Target, a DUF3224 domain-containing protein from Eubacteriales: MVDGKYSIVMQTPMGPVNGTLTLKTDGERLSGILEAMGGRHPFTGGTVRGDECTFTSVFQTPLGKIQLSVKGLIQGDAFRATARTQMGVITALGKRVHSGGQRKG

Starting design, an 88-residue minibinder: IAELVRRLKKIIRRTERFVDEGNLSGGDKRRARKLLRLIKKVVRDAEEVLRTDASAAERERARDDLILALAAAHHLLRKLKRAAAARS

Co-folded model of the target and the binder:
């Protein structure tokens, strides 16, 4: 199950960029929110097959729109992905965020 | 932040020289100069953050913007060098 919140690090040659990725599935459809670069970047229309997910997102940045094509793999709590951009490929690594024990809810 | 600004200014200067001196189409030069203007704005905004009592969130955003701008500037220079080589 890929649903959940992940703390991620996007590993670029210019330095690491931290973020949070929230994934939600509806059947084989994937949607979510990537929180990075000072903003929230929702997406829809991704797909999930087993432990593999794919999605496309468009980032609004001070330099204009940047399109990301992401292929990810979730194995247990670990998230690993590659993202293709107009400027090259970025590797991302992350872990599922645990909220600690059960809480009233 | 200051180190990233220094690095970004260096690649901006390198890229501007290449645009001015390179064997590039007018269209390539125009597109490069447009992107460089946006990159320079990122530098100015980061310098403002350094000069003021900016919040932690403002500093983190500036850092992330600088990282993006550095990546874009390096990518731009590589693209321009390839385009110029193809015209030789």
């Amino acid at each position: 199950m890929v649903d959940g919140k992940y703390s991620i690090v996007m590993q670029t040659p210019m330095g690491p960029v931290n973020g949070t990725l929230t994934l939600k599935t509806d059947g084989e459809r994937l949607s979510g929110i990537l929180e990075a670069m000072g903003g929230r970047h929702p997406f829809t229309g991704g797909t999930v097959r087993g432990d593999e997910c794919t999605f496309t997102s468009v980032f609004q940045t001070p330099l204009g729109k940047i399109q990301l094509s992401v292929k990810g793999l979730i194995q247990g709590d670990a998230f690993r992905a590659t993202a293709r951009t107009q400027m090259g490929v970025i590797t991302a690594l992350g872990k599922r965020v645990h909220s600690g024990g059960q809480r009233k809810g | 932040i200051a180190e990233l600004v220094r690095r970004l200014k260096k690649i901006i200067r390198r890229t501007e020289r290449f645009v001015d001196e390179g064997n590039l189409s007018g269209g390539d030069k125009r597109r490069a100069r447009k992107l460089l203007r946006l990159i320079k704005k990122v530098v100015r905004d980061a310098e403002e953050v350094l000069r003021t009592d900016a919040s932690a969130a403002e500093r983190e955003r500036a850092r992330d913007d600088l990282i993006l701008a550095l990546a874009a500037a390096h990518h731009l220079l590589r693209k321009l060098k390839r385009a110029a080589a193809a015209r030789s």

The site is largely nonpolar, combining target strand residues G15, P16 and V17 with loop residues such as M14, M37, P62, L63 and M87. The binder lays its third helix across this surface, while its second helix touches target L63. Every structure and outcome here is computed rather than measured.

Each design mutates the current lead, initially the starting binder, and its mutations carry forward only if it becomes the new lead.

## Design 1: D65→F

Binder D65 rests against target P62. Phenylalanine here is predicted to improve binding, and this design becomes the current lead. The ring keeps that contact and adds target M37, which binder R61 now also touches. It probably suits these nonpolar neighbours better than a carboxylate does.

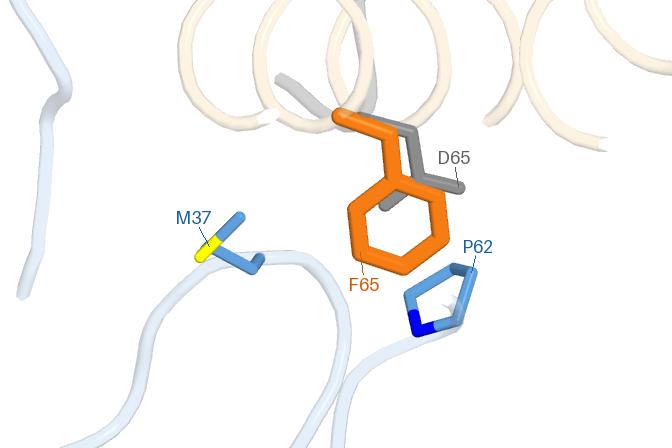
D65→F beside target M37 and P62, with the old side chain gray, the new one orange and target residues blue. The close-ups each come from a single predicted structure, whose polar contacts are dashed; the description keeps to bonds found in a majority of the models.

## Design 2: F65→R

Binder F65 bridges target M37 and P62. Arginine is predicted to impair binding severely. No reliable bound arrangement emerges, plausibly because a long, charged side chain is costly to bury in this patch.

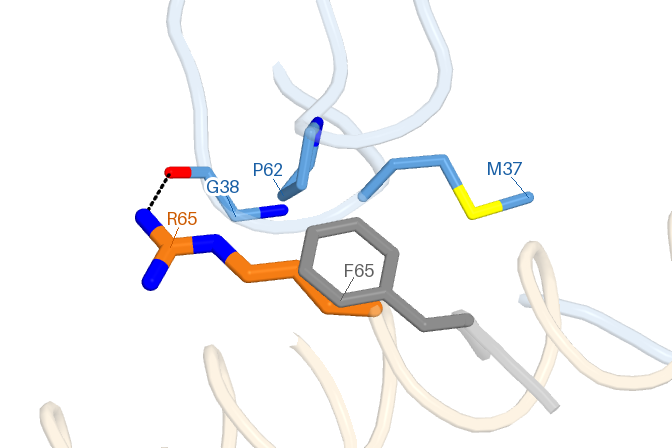
F65→R with target M37, G38 and P62.

## Design 3: E60→Q

Binder E60 forms a hydrogen bond with target N18. Its neutral counterpart leaves predicted binding about the same. Glutamine makes no lasting target contact, suggesting that the bond contributes little.

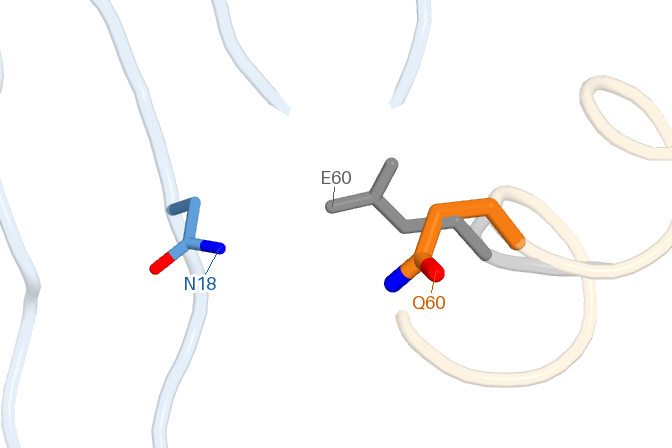
E60→Q beside target N18.

## Design 4: L68→H/L70→E

Binder L68 sits among target M37, T61, L63 and M87, while binder L70 touches target M14. The pair is predicted to impair binding greatly, and the binder cannot be placed with confidence. Polar groups probably fit these greasy surfaces poorly, though either mutation could be responsible.

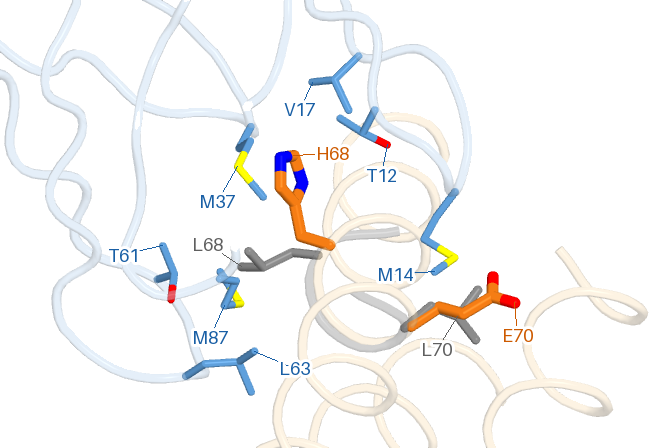
L68→H/L70→E overlaid on the lead's pose, near target M14, M37, T61, L63 and M87.

## Design 5: L35→F/L68→Y

Binder L35 grazes target L63, which binder L68 contacts along with target M37, T61 and M87. Making both aromatic is predicted to impair binding sharply. There is no trustworthy complex to inspect, but tyrosine may be too bulky or polar for the space at 68.

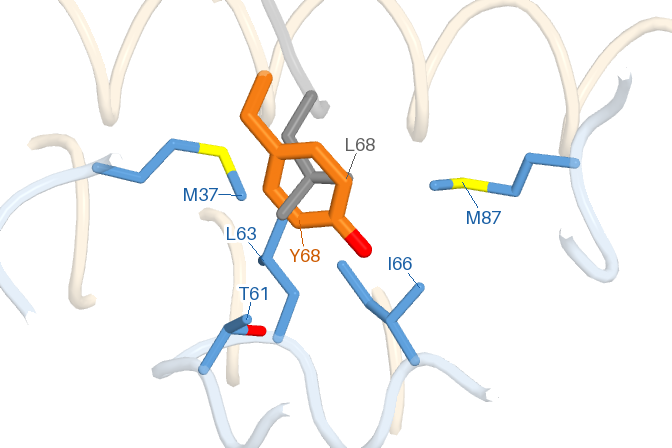
L68→Y among target M37, T61, L63, I66 and M87.

## Design 6: L38→M/V42→M/A69→L

Binder L38 touches target L63, binder V42 meets target P62, and binder A69 just reaches target L63. Together the mutations are predicted to impair binding heavily, leaving the binder's placement uncertain. Longer side chains may crowd this target loop or disturb the binder's own helix packing.

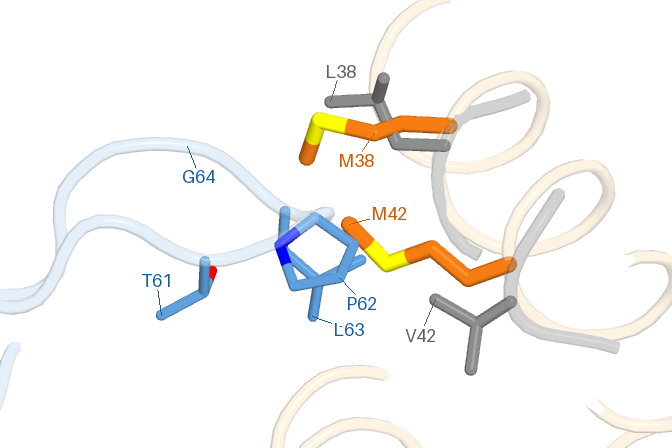
V42→M/L38→M overlaid on the lead's pose, beside target T61, P62, L63 and G64.

## Design 7: H75→N

Binder H75 lies against target M87 and hydrogen-bonds to the backbone of target Q86. With asparagine, predicted binding is essentially unchanged. The methionine contact survives without the hydrogen bond, so that bond appears dispensable.

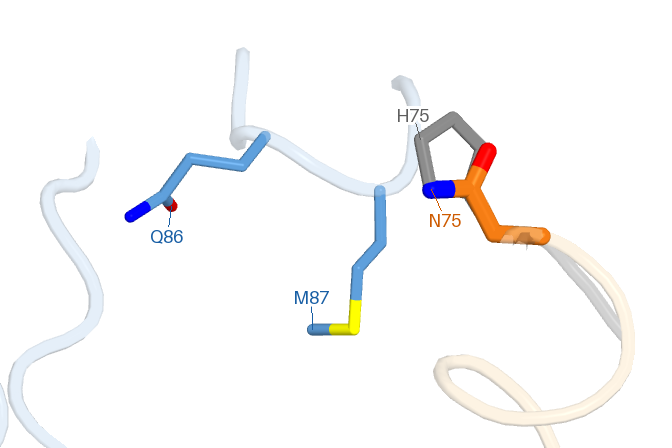
H75→N with target Q86 and M87.

## Design 8: L38→K/R61→K/A71→W

Binder L38 contacts target L63, binder R61 meets target M37 and G38, and binder A71 only brushes target M14 and M87. This combination is predicted to improve binding greatly, and all three mutations enter the current lead.

W71 spreads across target T12, P13, M14, M87, G88 and I90, and hydrogen-bonds to the backbone of target M87. Binder K38 still touches target L63, while binder K61 retains only target G38. Tryptophan filling space that alanine leaves empty is the likeliest explanation, although it is not tested alone.

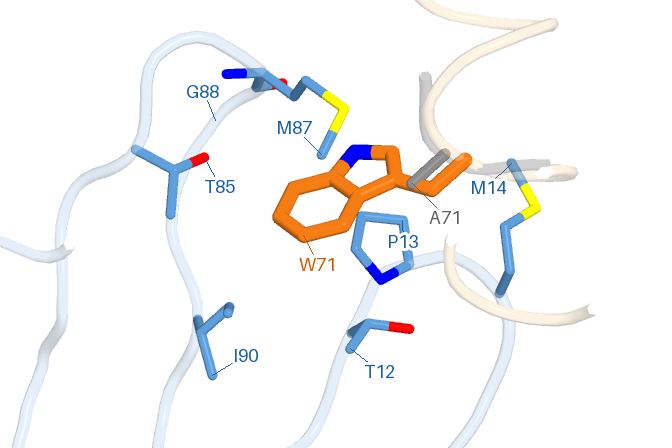
A71→W among target T12, P13, M14, T85, M87, G88 and I90.

## Design 9: I67→V/A69→T

Binder I67 covers target T12, M14, G15 and V17, and binder A69 skims target L63. These small changes are predicted to impair binding strongly. V67 no longer reaches target T12, and T69 settles against target L63 while binder L68 loses its contact there. Both the shorter valine and the polar, branched threonine could loosen the fit.

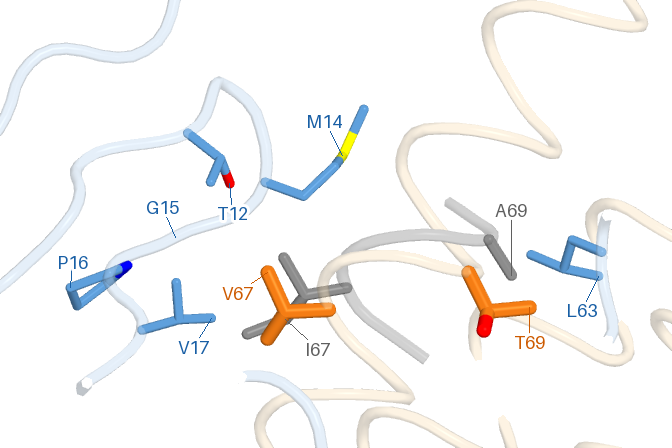
I67→V/A69→T with target T12, M14, G15, P16, V17 and L63.

## Design 10: K38→H/R63→F/H75→F

Binder K38 touches target L63. Binder R63 and H75 hydrogen-bond to the target backbone at P16 and Q86, respectively. The design is predicted to impair binding. Both bonds disappear, and F63 hardly reaches target P16, although H38 and F75 keep contact with target L63 and M87, respectively. Since design 7 gives up the bond at 75 harmlessly, losing R63 is a plausible cause, but the new rings may also fit poorly.

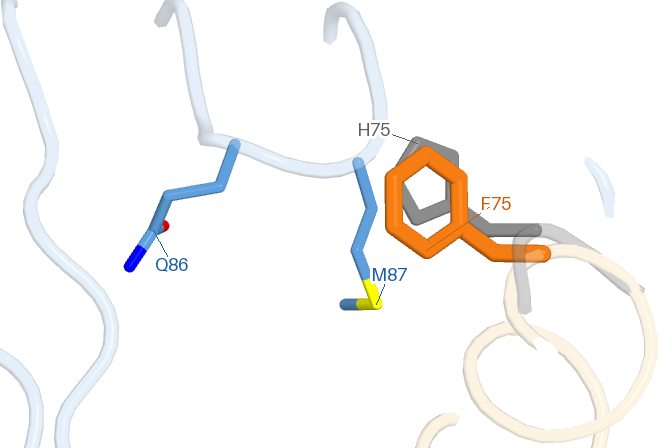
H75→F beside target Q86 and M87.

## Design 11: I39→Y/D64→V

Binder I39 leans on target L63, and binder D64 on target V17 and M37. The mutations are predicted to impair binding substantially. Both new residues keep those partners, but their neighbours shift: binder L35, I67 and L68 lose target L63, V17 and T61, respectively, while binder A69 gains target L63. Disturbed packing may outweigh any benefit of removing a charge.

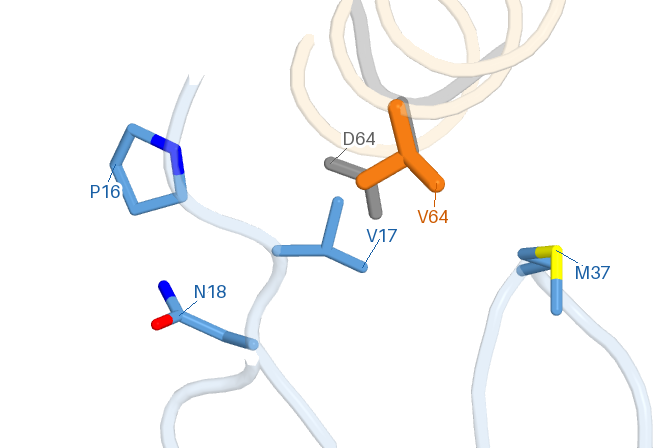
D64→V with target P16, V17, N18 and M37.

## Design 12: I1→M/H75→V

Binder I1 has no persistent target contact, while binder H75 engages target M87 and the Q86 backbone. This pair is predicted to improve binding, and both mutations join the current lead.

The contacts do not explain the gain. Binder M1 stays unengaged, V75 loses the hydrogen bond and only grazes target M87, binder I39 leaves target L63, and binder W71 loses its hydrogen bond.

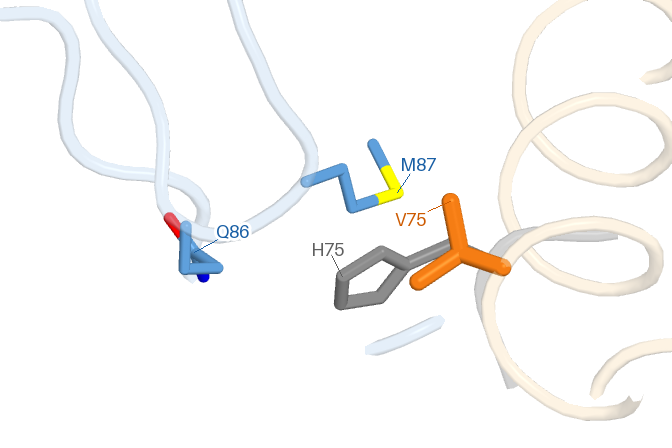
H75→V beside target Q86 and M87.

## Design 13: K61→R/L68→I

Binder K61 touches target G38, and binder L68 contacts target M37, T61, L63 and M87. Predicted binding holds roughly level. I68 keeps only target M37, but binder R61, I39 and V75 pick up target M37, L63 and M87, respectively, perhaps compensating.

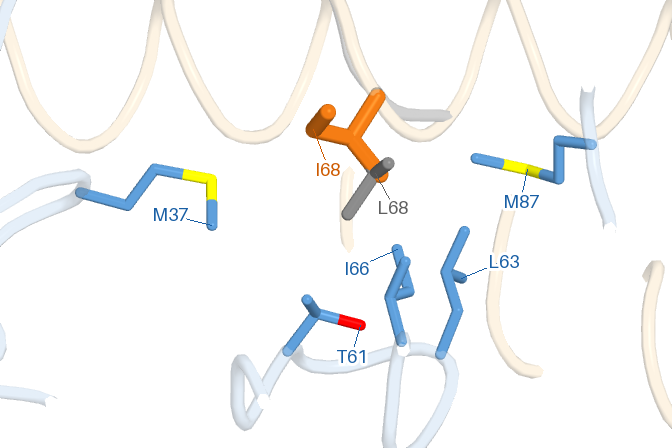
L68→I among target M37, T61, L63, I66 and M87.

## Design 14: G22→A/T52→S

Binder G22 and T52 lie in loops without stable target contacts. Mutating them is predicted to make little difference to binding. Neither replacement engages the target, which probably explains why.

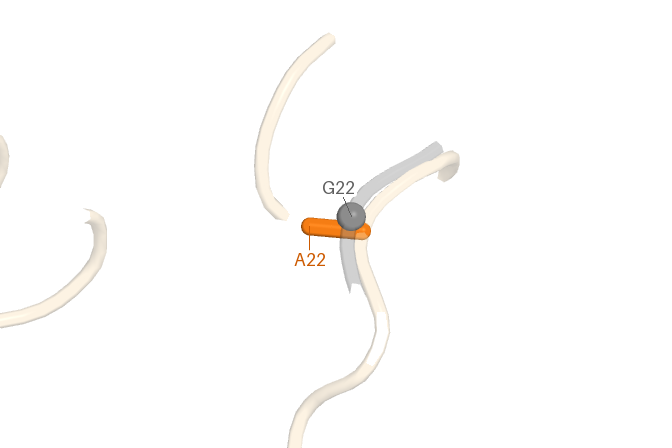
G22→A, with no target residue near enough to draw.

## Design 15: K61→S/F65→M/A72→L

Binder K61 meets target G38, binder F65 spans target M37 and P62, and binder A72 lightly touches target L63 and M87. The trio is predicted to impair binding.

L72 now sits firmly against both its partners, but S61 makes only glancing contacts and M65 trades target M37 for L63. Binder K38, V42 and I67 also lose target L63, P62 and T12, respectively. The new packing apparently fails to repay these losses.

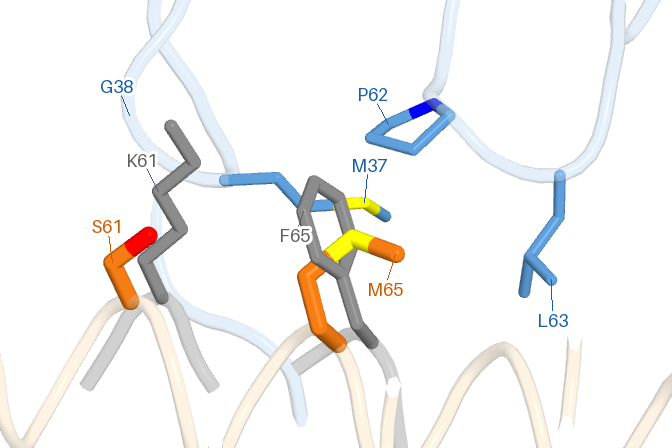
F65→M/K61→S with target M37, G38, P62 and L63.

## Design 16: L35→F

In the current lead, binder L35 rests on target L63. Phenylalanine leaves predicted binding much as it is. The ring keeps that contact, and binder V75 gains contact with target M87. This tolerance points to L68→Y as the problem in design 5, though that design starts from an earlier lead.

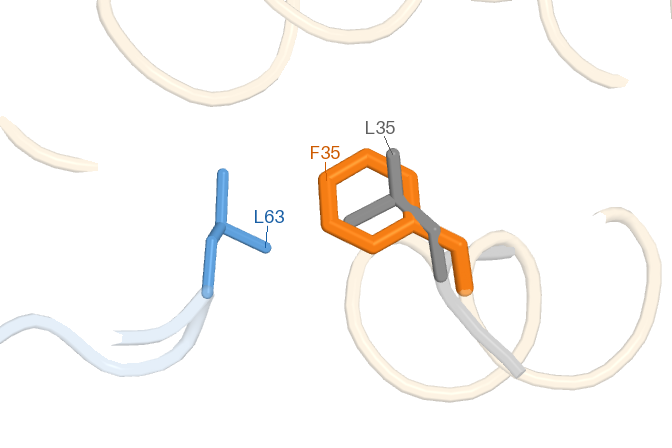
L35→F beside target L63.

## Design 17: F65→N/L68→A

Binder F65 and L68 together cover target M37, T61, P62, L63 and M87. Shrinking both is predicted to impair binding. N65 keeps only target P62, and A68 scarcely reaches target M37 and L63. Binder W71 regains its hydrogen bond, but the lost nonpolar coverage probably matters more.

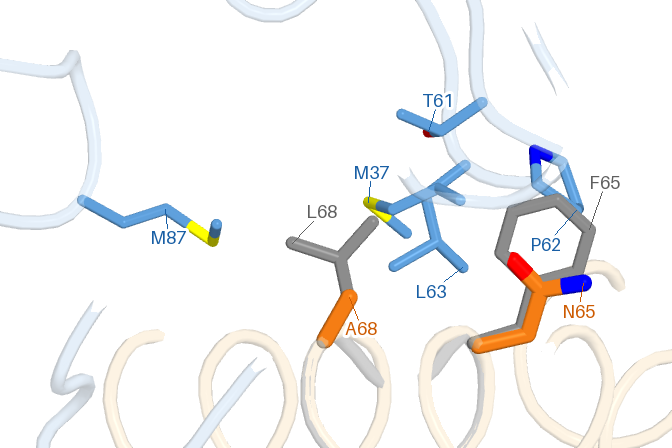
L68→A/F65→N with target M37, T61, P62, L63 and M87.

## Design 18: K38→I/V42→S/W71→M

Binder K38 touches target L63, binder V42 meets target P62, and binder W71 reaches target T12, P13, M14, M87, G88 and I90. These mutations are predicted to impair binding severely.

I38 adds target P62, but S42 disengages, M71 retains only target T12 and M14, and binder F65 loses target M37. Losing the broad tryptophan ring is a likely contributor, consistent with design 8, though its effect is again not isolated.

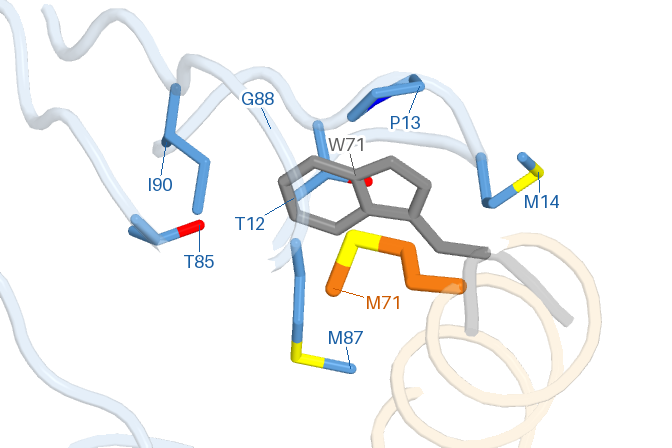
W71→M among target T12, P13, M14, T85, M87, G88 and I90.

## The resulting binder

The best design overall is design 12: MAELVRRLKKIIRRTERFVDEGNLSGGDKRRARKLLRKIKKVVRDAEEVLRTDASAAEREKARDFLILALWAAHVLLRKLKRAAAARS

It carries I1→M/L38→K/R61→K/D65→F/A71→W/H75→V, a set predicted to improve binding greatly over the start, and its interface is modelled with confidence.

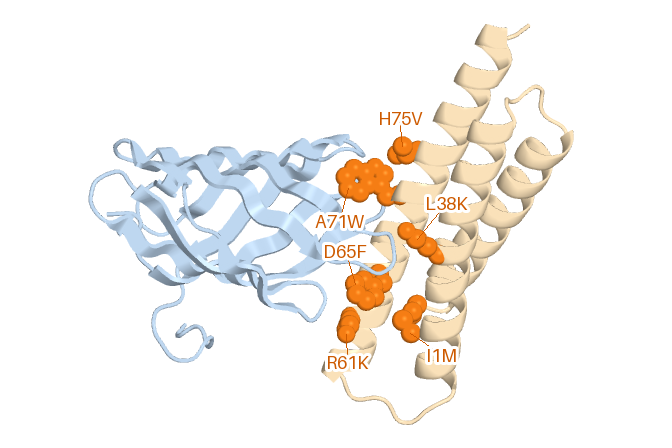
The final complex, with the target pale blue, the binder pale orange and side chains that differ from the start as orange spheres.

## What this target wants

The predictions favor a closely fitted nonpolar face on the binder's third helix. That means phenylalanine at 65 against target M37 and P62, tryptophan at 71 between target M14 and M87, isoleucine at 67 reaching target T12 and V17, and a medium aliphatic side chain at 68. Of the gains, only F65 is demonstrated alone.

Around this core, binder L70 and H74 cover target M14, and the second helix borders target P62 and L63. Binder R63 and D64 seem worth keeping, whereas hydrogen bonds from binder positions 60 and 75 appear optional.

The predictions disfavor charge at 65. Combined mutations also argue against polar, aromatic or very small residues at 68, smaller ones at 67 or 71, and enlarging several side chains at once beside target P62 and L63.